Q: The target is vibriobactin-specific isochorismatase, a bacterial enzyme, and the site lies mostly on its loops and helices.

Target sequence: MRIEKENALLLVVDMQEKLFPHINRHQELIKKTLILLAGLKALAVPMMAARQYPRGLGDTIEELRPYFTTGYWDKLTFSCCGSEPLLAQLQGSGRKAVIIAGIEAHICVLQTVIDLKEHGLVPVVVTDAVGSRTDRDYEIALRRMEQAGAVLTTVESILFELCRQAGSEAFKTISKLVK

Starting minibinder, 73 residues: GSIDPEEFFANLEGQKLLDLLGAVMRIQSEGLSDEEVIETFREILPDNEDVENATDEEILELYRYMVEDMREQ

Co-folded model of the target and the binder:
């Protein structure tokens, strides 16, 4: 099962002001997430971001806002698929692979992965771009998502998988980002 | 009274607010009683000084405030 850029989209889950600072190793997480966003933009992969109850939990963190100028999908449910507009966008996109970044791995990310599988989509979890408050919750969440049939990958791995060959302009851009 | 709901929720830790949001959605979907709402708030926020000192009616006011705020999303 190979992921192709024409069949993929990115979903960033709940990277919000009142949640993000409490995530274990959040400084590394934001660094990896920004590399992912820049790489997927260079590959012209569509990008979506969800927000959980932004009136209470705050806006998407400032570092990510330049990548989401057309807006966000707000939800009150833990799973992103509980938002009818968000699910409709995913299903109507014509894209089967949903690349996932964000927080928390064991709550909103995990439940979204499970629901994506039930809707016949392919969740592609970028393991160094998801996080939890504790290592145990993070590690168990990844195992649970893999058992549910999610593809586990890393930022560098998925970017080069989508790029497919050296020598392209996209490859040059991605190679610089990951170095 | 002694609790300003807007200030209470603004000062609540994000992860605690997320826990409470999940519980409030369950309460609404299942049609739980006022007594069950009060128990839920006290269980989720056991170390919160405002909740510890709140009357049952004050807790119900916090709940109603949150439900209304959620509907404005």
């Amino acid at each position: 099962m190979r992921i192709e850029k024409e069949n993929a989209l990115l979903l960033v889950v709940d990277m919000q002001e009142k949640l993000f600072p409490h995530i274990n190793r959040h400084q590394e997480l934001i660094k990896k997430t920004l590399i992912l966003l820049a790489g997927l933009k260079a590959l012209a992969v569509p990008m979506m971001a969800a927000r959980q109850y932004p009136r209470g939990l705050g806006d998407t963190i400032e570092e990510l806002r330049p990548y989401f100028t057309t807006g966000y999908w707000d939800k009150l449910t833990f799973s992103c698929c509980g938002s009818e507009p968000l699910l409709a966008q995913l299903q109507g996109s014509g894209r089967k692979a949903v690349i996932i970044a964000g927080i928390e791995a064991h709550i909103c990310v995990l439940q979204t992965v499970i629901d994506l599988k039930e809707h016949g989509l392919v969740p592609v979890v970028v393991t160094d771009a998801v996080g939890s408050r504790t290592d145990r919750d993070y590690e168990i969440a990844l195992r649970r998502m893999e058992q549910a049939g999610a593809v586990l990958t890393t930022v560098e791995s998925i970017l080069f998988e989508l790029c497919r060959q050296a020598g392209s302009e996209a490859f040059k851009t991605i190679s610089k980002l990951v170095k | 009274g002694s609790i300003d709901p807007e200030e209470f929720f603004a000062n609540l830790e994000g992860q605690k607010l997320l826990d409470l949001l999940g519980a409030v959605m369950r309460i609404q979907s299942e049609g739980l009683s006022d007594e069950e709402v009060i128990e839920t708030f006290r269980e989720i926020l056991p170390d919160n000084e405002d909740v510890e000192n709140a009357t049952d009616e004050e807790i119900l006011e916090l709940y109603r405030y949150m439900v209304e705020d959620m509907r404005e999303q």

How do they meet?

A: All structures and binding effects here are predictions from modelled interfaces, not measurements. The binder's helix 2 lies across target residues including H22, Y53, L76 and F78, while helix 5 and the tail gather around target Y53 and R55. The backbone near the end of helix 1 hydrogen-bonds to target K18.

Q: The first round pairs Q15W with D69I. Binder Q15 rests against target L19, H22 and R133, while D69 hydrogen-bonds to target Y53 and forms a salt bridge with R55. Would this variant hurt the binder's grip?

A: Yes, predicted binding weakens greatly, and no reliable bound arrangement emerges. Isoleucine cannot make aspartate's polar bonds, and tryptophan may be too bulky, but either swap could be responsible.

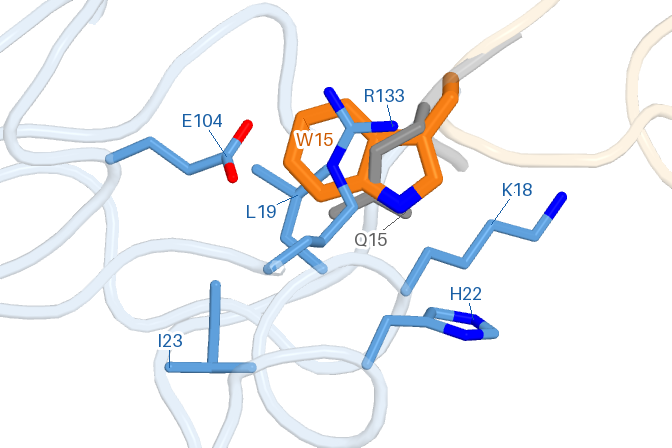
Q15W near target L19, H22 and R133, with the old side chain gray, the new one orange and target residues blue. Dashes in these pictures mark polar contacts in a single prediction; the description keeps to bonds found in a majority of the models.

Q: Binder M25, in helix 2, touches target L76 and T77. Is binding stronger or weaker with M25N?

A: Neither; it is predicted to be about equal. N25 hydrogen-bonds to the backbone of target L76, perhaps offsetting the lost packing. The starting design stays.

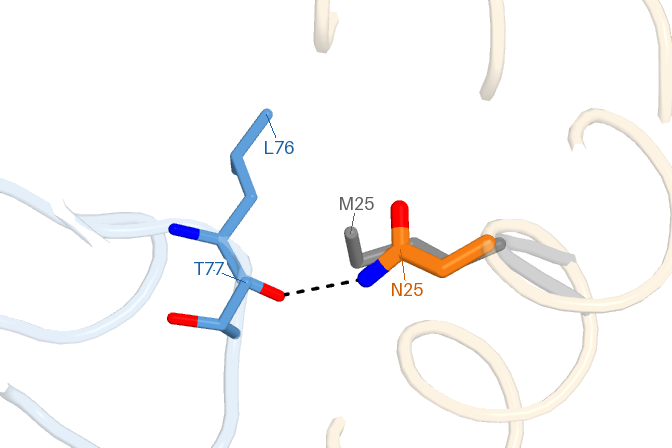
M25N beside target L76 and T77.

Q: Would Q15I with M25L mature affinity? These replace the glutamine against target L19, H22 and R133 and the methionine against L76 and T77.

A: No, they erode predicted affinity. I15 keeps only target R133 and L25 only L76. That thinner packing may explain the loss, although binder M66 gains contact with target Y53.

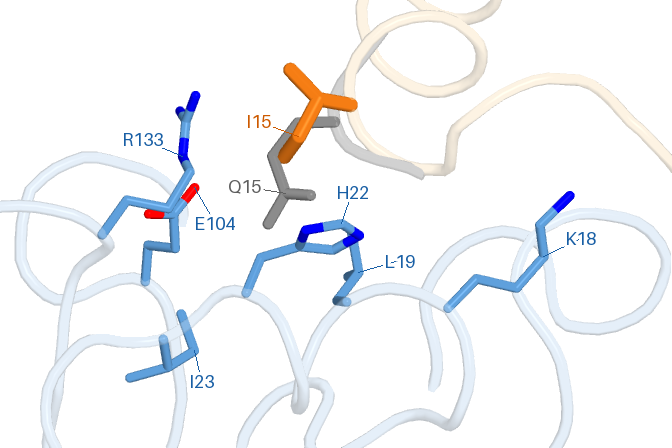
Q15I near target L19, H22 and R133.

Q: The binder's terminal Q73 lies against target Y53, P54 and R55. Would Q73Y be a gain or a loss?

A: A predicted loss. Tyrosine keeps those partners, adds target D74 and L76, and hydrogen-bonds to the R55 backbone. However, binder L17 loses target Y53, so fitting the ring may cost packing elsewhere.

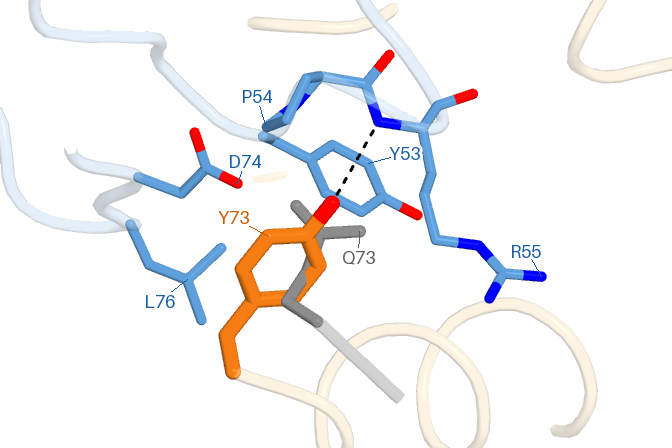
Q73Y among target Y53, P54, R55, D74 and L76.

Q: Next come L18A, M66I and M70L. Binder L18 contacts target Q52 and F78, M66 grazes target Y53, and M70 meets both Y53 and L76. Do they compromise binding?

A: Yes, severely in the prediction, which cannot place the binder with confidence. Alanine may leave a hole beside target F78, but the methionine swaps could also contribute.

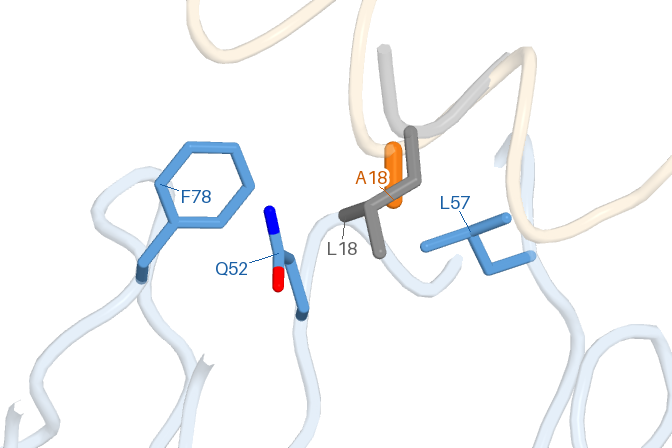
L18A near target Q52, L57 and F78.

Q: Binder L12 bonds to target K18 through its backbone, G14 skims target K18, L19 and L57, and E72 forms a salt bridge with target R55. Is the effect of L12M, G14Q and E72D positive, negative or null?

A: Strongly negative, as computed, with no dependable complex. Glutamine may not fit where glycine sits, and the shorter aspartate may reach target R55 poorly, though neither is tested alone.

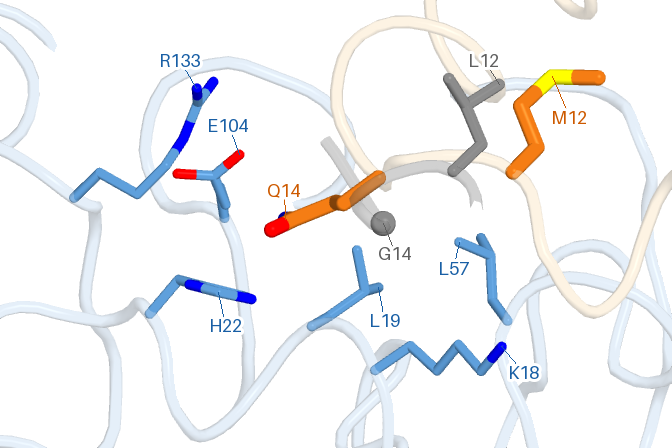
G14Q and L12M near target K18, L19, H22 and L57.

Q: Q15D and L21K put charges in helix 2, where Q15 meets target L19, H22 and R133, and L21 meets target Q52, Y53 and L76. Would they hurt the grip?

A: Yes, modelled binding is far weaker, and the binder's placement becomes uncertain. Burying lysine's charge against target Y53 and L76 is one plausible cause.

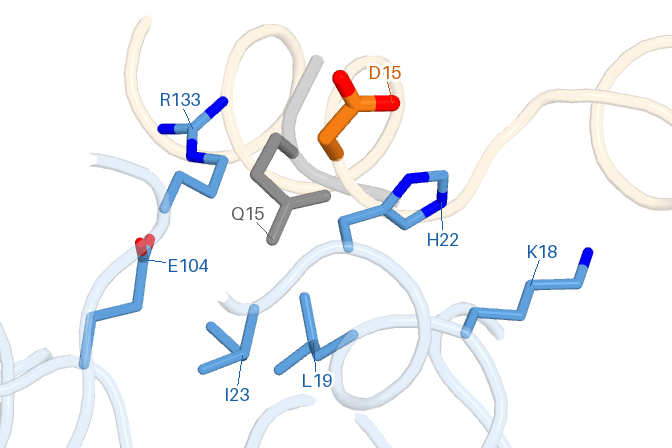
Q15D near target L19, H22 and R133.

Q: Q15P alone changes that same neighbour of target L19, H22 and R133. Stronger or weaker?

A: Stronger, by prediction, making this the best design so far. P15 keeps target H22 and R133 but loses L19, so added contact isn't the explanation. Proline often suits a helix's first turn and may steady the start of helix 2.

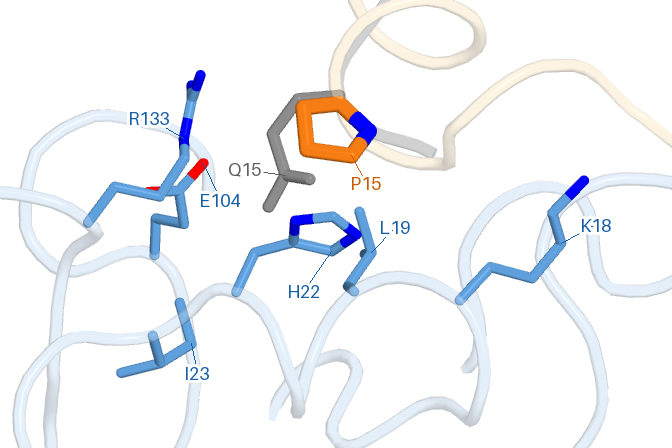
Q15P near target L19, H22 and R133.

Q: With P15 carried forward, would L17I count as affinity-maturing? Binder L17 sits against target Y53, G56 and L57.

A: No, predicted affinity stays flat, and the swap is set aside. I17 keeps those contacts and adds target K18; the two similar hydrophobic side chains probably fill the space comparably.

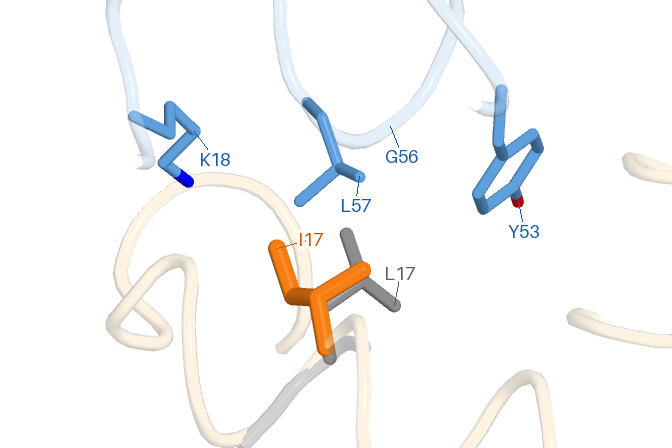
L17I among target K18, Y53, G56 and L57.

Q: Would N11E, K16S and M25N together be a gain or a loss? Binder N11 and K16 have no lasting target contact, while M25 touches target L76 and T77.

A: Neither one, as modelled, so none is kept. N25 again bonds to the backbone of target L76. The other two still make no stable contact, which may be why they matter little.

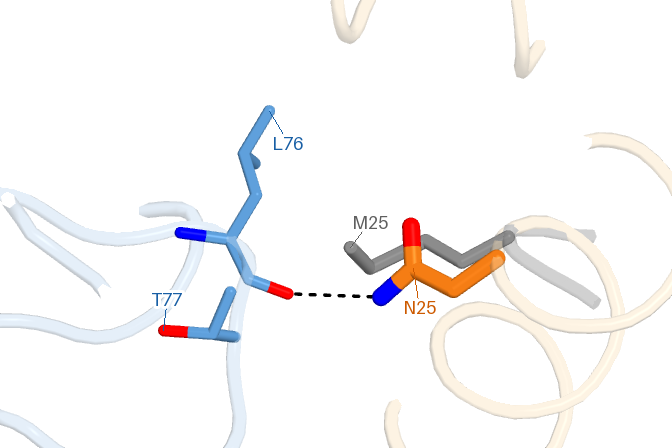
M25N beside target L76 and T77.

Q: Binder A10, in helix 1, hydrogen-bonds to target K18 through its backbone. Does A10K compromise binding?

A: No, it is predicted to match the best design so far. The bond survives, presumably because it needs no particular side chain. A10 stays.

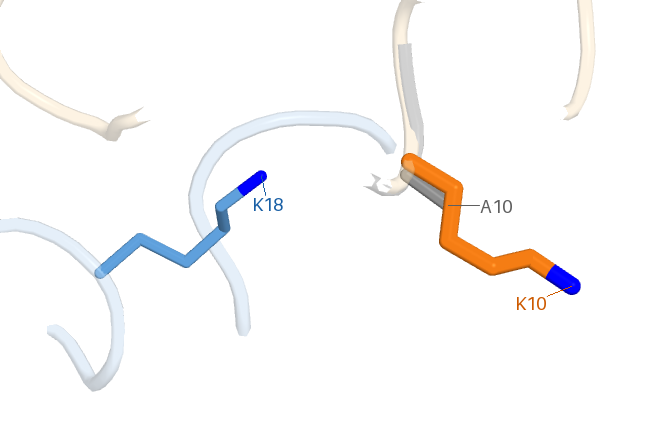
A10K beside target K18.

Q: L17E puts an acid where leucine meets target Y53, G56 and L57. Is the effect positive, negative or null?

A: Negative, in the prediction. E17 forms a salt bridge with target K18 but leaves Y53, which binder M66 now touches, and binder A10 loses its bond to K18. The new charge pair apparently cannot repay the lost packing and hydrogen bond.

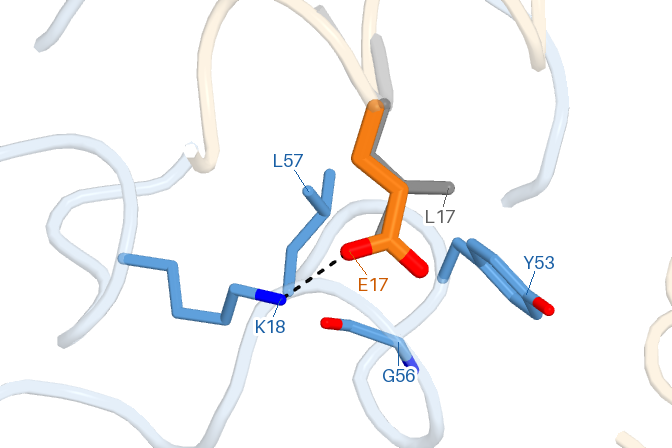
L17E among target K18, Y53, G56 and L57.

Q: This round combines L12Y, E13T and G22V. Binder L12 has its backbone bond to target K18, E13 leans on target H22, and G22 just brushes target F78. Would the grip suffer?

A: Yes, predicted binding drops sharply, leaving no trustworthy arrangement to inspect. Valine might crowd target F78, or the other swaps might distort the binder's loop.

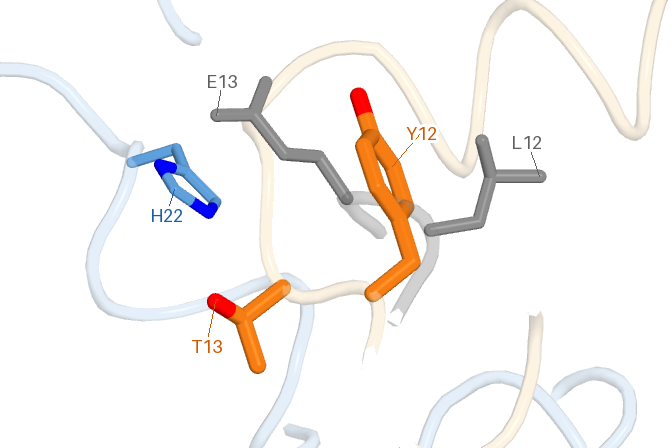
E13T and L12Y near target H22.

Q: Now take L21V, I38V and E72K. Binder L21 touches target Q52 and Y53, I38 in helix 3 has no regular target partner, and E72 pairs with target R55. Stronger or weaker?

A: Stronger, as computed, and all three carry forward. Yet V21 keeps only target Y53, K72 rests against target R55 despite their like charges, and binder M25 loses target T77. The contacts don't explain the gain, and no single swap can take credit.

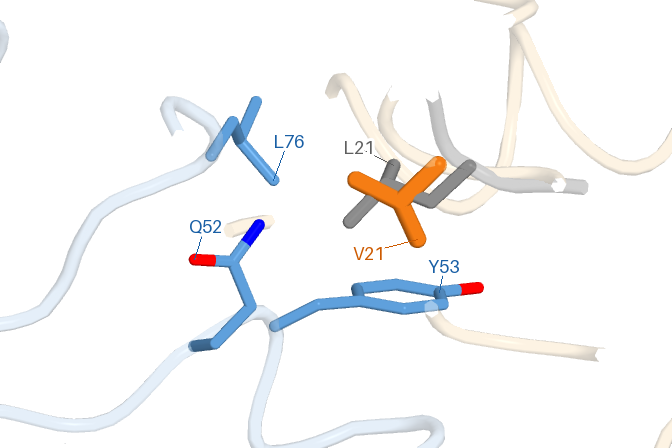
L21V near target Q52, Y53 and L76.

Q: Would L17Y, M25E and Q73I mature affinity? Binder L17 meets target Y53, G56 and L57, M25 meets target L76, and Q73 meets target Y53, P54, R55 and L76.

A: No, they greatly erode predicted affinity. Most contacts persist, though I73 loses target R55. That loss, a charge beside hydrophobic target L76, or tyrosine's bulk could each contribute.

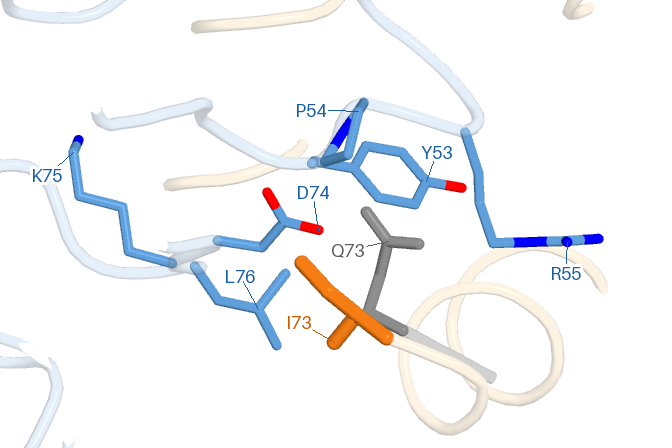
Q73I near target Y53, P54, R55 and L76.

Q: L17I and M25N together replace the leucine on target Y53, G56 and L57 and the methionine on L76. A gain or a loss?

A: A predicted gain, and both are kept. I17 adds target K18, and N25 bonds to the backbone of target L76. Each is about neutral in earlier rounds, so small benefits may add up, or the intervening swaps may change their setting.

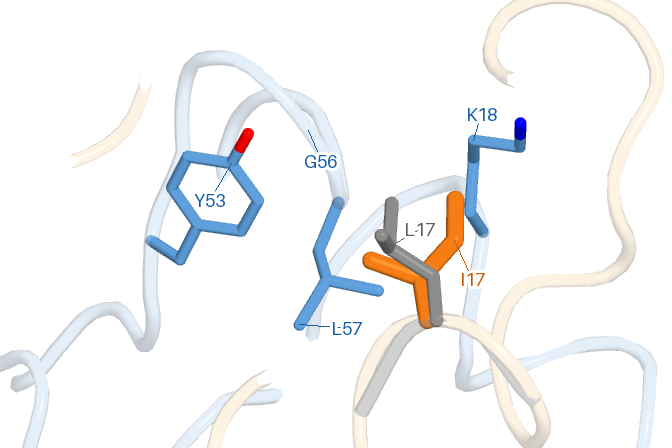
L17I among target K18, Y53, G56 and L57.

Q: Binder Q73 now touches target Y53, P54, R55 and L76 and hydrogen-bonds to the R55 backbone. Does Q73T compromise binding?

A: Yes, heavily, by prediction. T73 only grazes target D74, probably being too short to replace glutamine. The binder also shifts: E13, P15 and I17 lose target H22, R133 and K18 respectively, while F9 bonds to target K18 and V21 gains target L76 and F78.

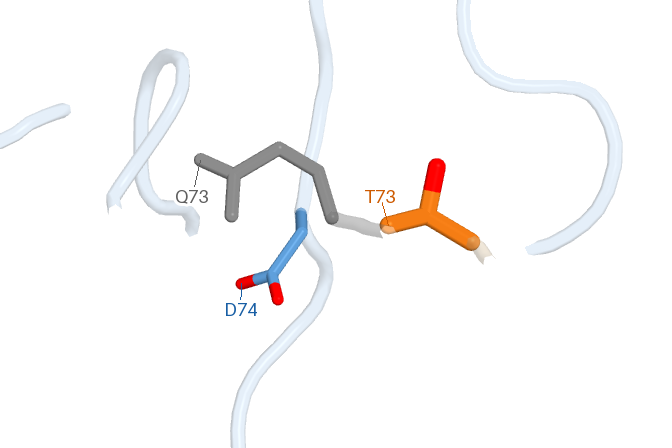
Q73T near target D74, with the old binder overlaid on the new arrangement.

Q: Binder E58, in helix 5, makes no persistent target contact. Is the effect of E58D positive, negative or null?

A: Strongly negative, as modelled. D58 stays off the interface, but binder E13 loses target H22, and K72's packing and Q73's hydrogen bond at target R55 disappear. Binder M66 and D69 gain packing with target Y53 and R55 respectively. Aspartate favors helices less than glutamate, so it may unsettle helix 5 from a distance.

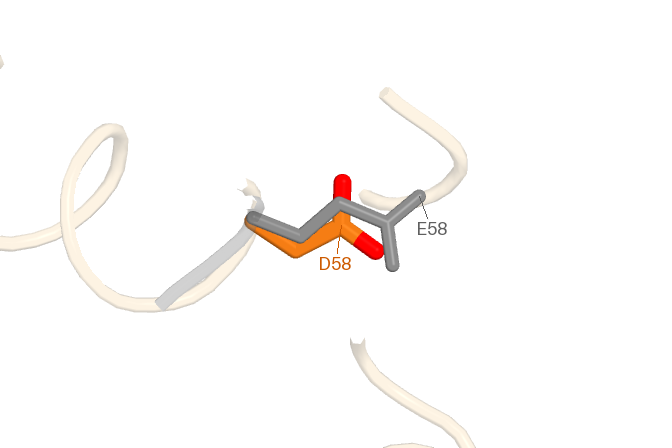
E58D, with the old binder overlaid on the new arrangement and no target residue close enough to draw.

Q: Which design is best overall?

A: The one carrying Q15P, L17I, L21V, M25N, I38V and E72K. It is predicted to bind far better than the start, with a confidently modelled interface.

Final sequence: GSIDPEEFFANLEGPKILDLVGAVNRIQSEGLSDEEVVETFREILPDNEDVENATDEEILELYRYMVEDMRKQ

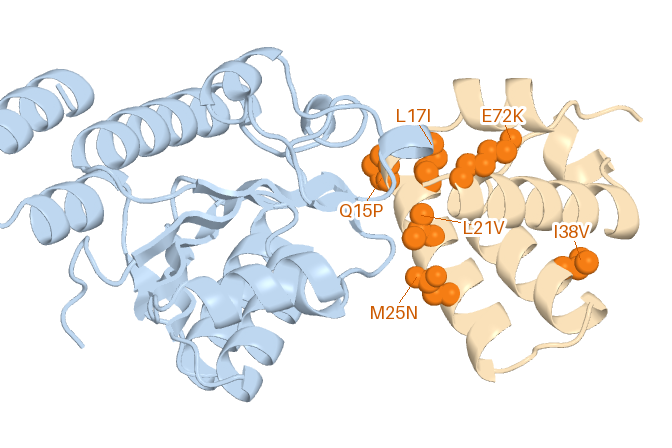
The final complex, with the target pale blue, the binder pale orange and side chains that differ from the start as orange spheres.

Q: What does this target want from a binder?

A: The predictions favor a hydrophobic centre, with binder I17, V21 and M70 around target Y53 and binder L18 against target L19, Q52 and F78. They favor proline at binder position 15, beside target H22 and R133, and, together with I17, asparagine at 25 to reach the backbone of target L76.

Polar contacts frame that centre in the best model. The backbones of binder A10 and L12 hold target K18, binder D69 engages target Y53 and R55, and glutamine at 73 reaches the backbone of target R55. A salt bridge from binder position 72 appears dispensable.

The predictions argue against glutamate at 17, tyrosine or threonine at 73, and aspartate at 58. Enlarging binder G14 or G22, shrinking L18, charging position 21 and making D69 hydrophobic also look risky, though that evidence comes only from combined swaps.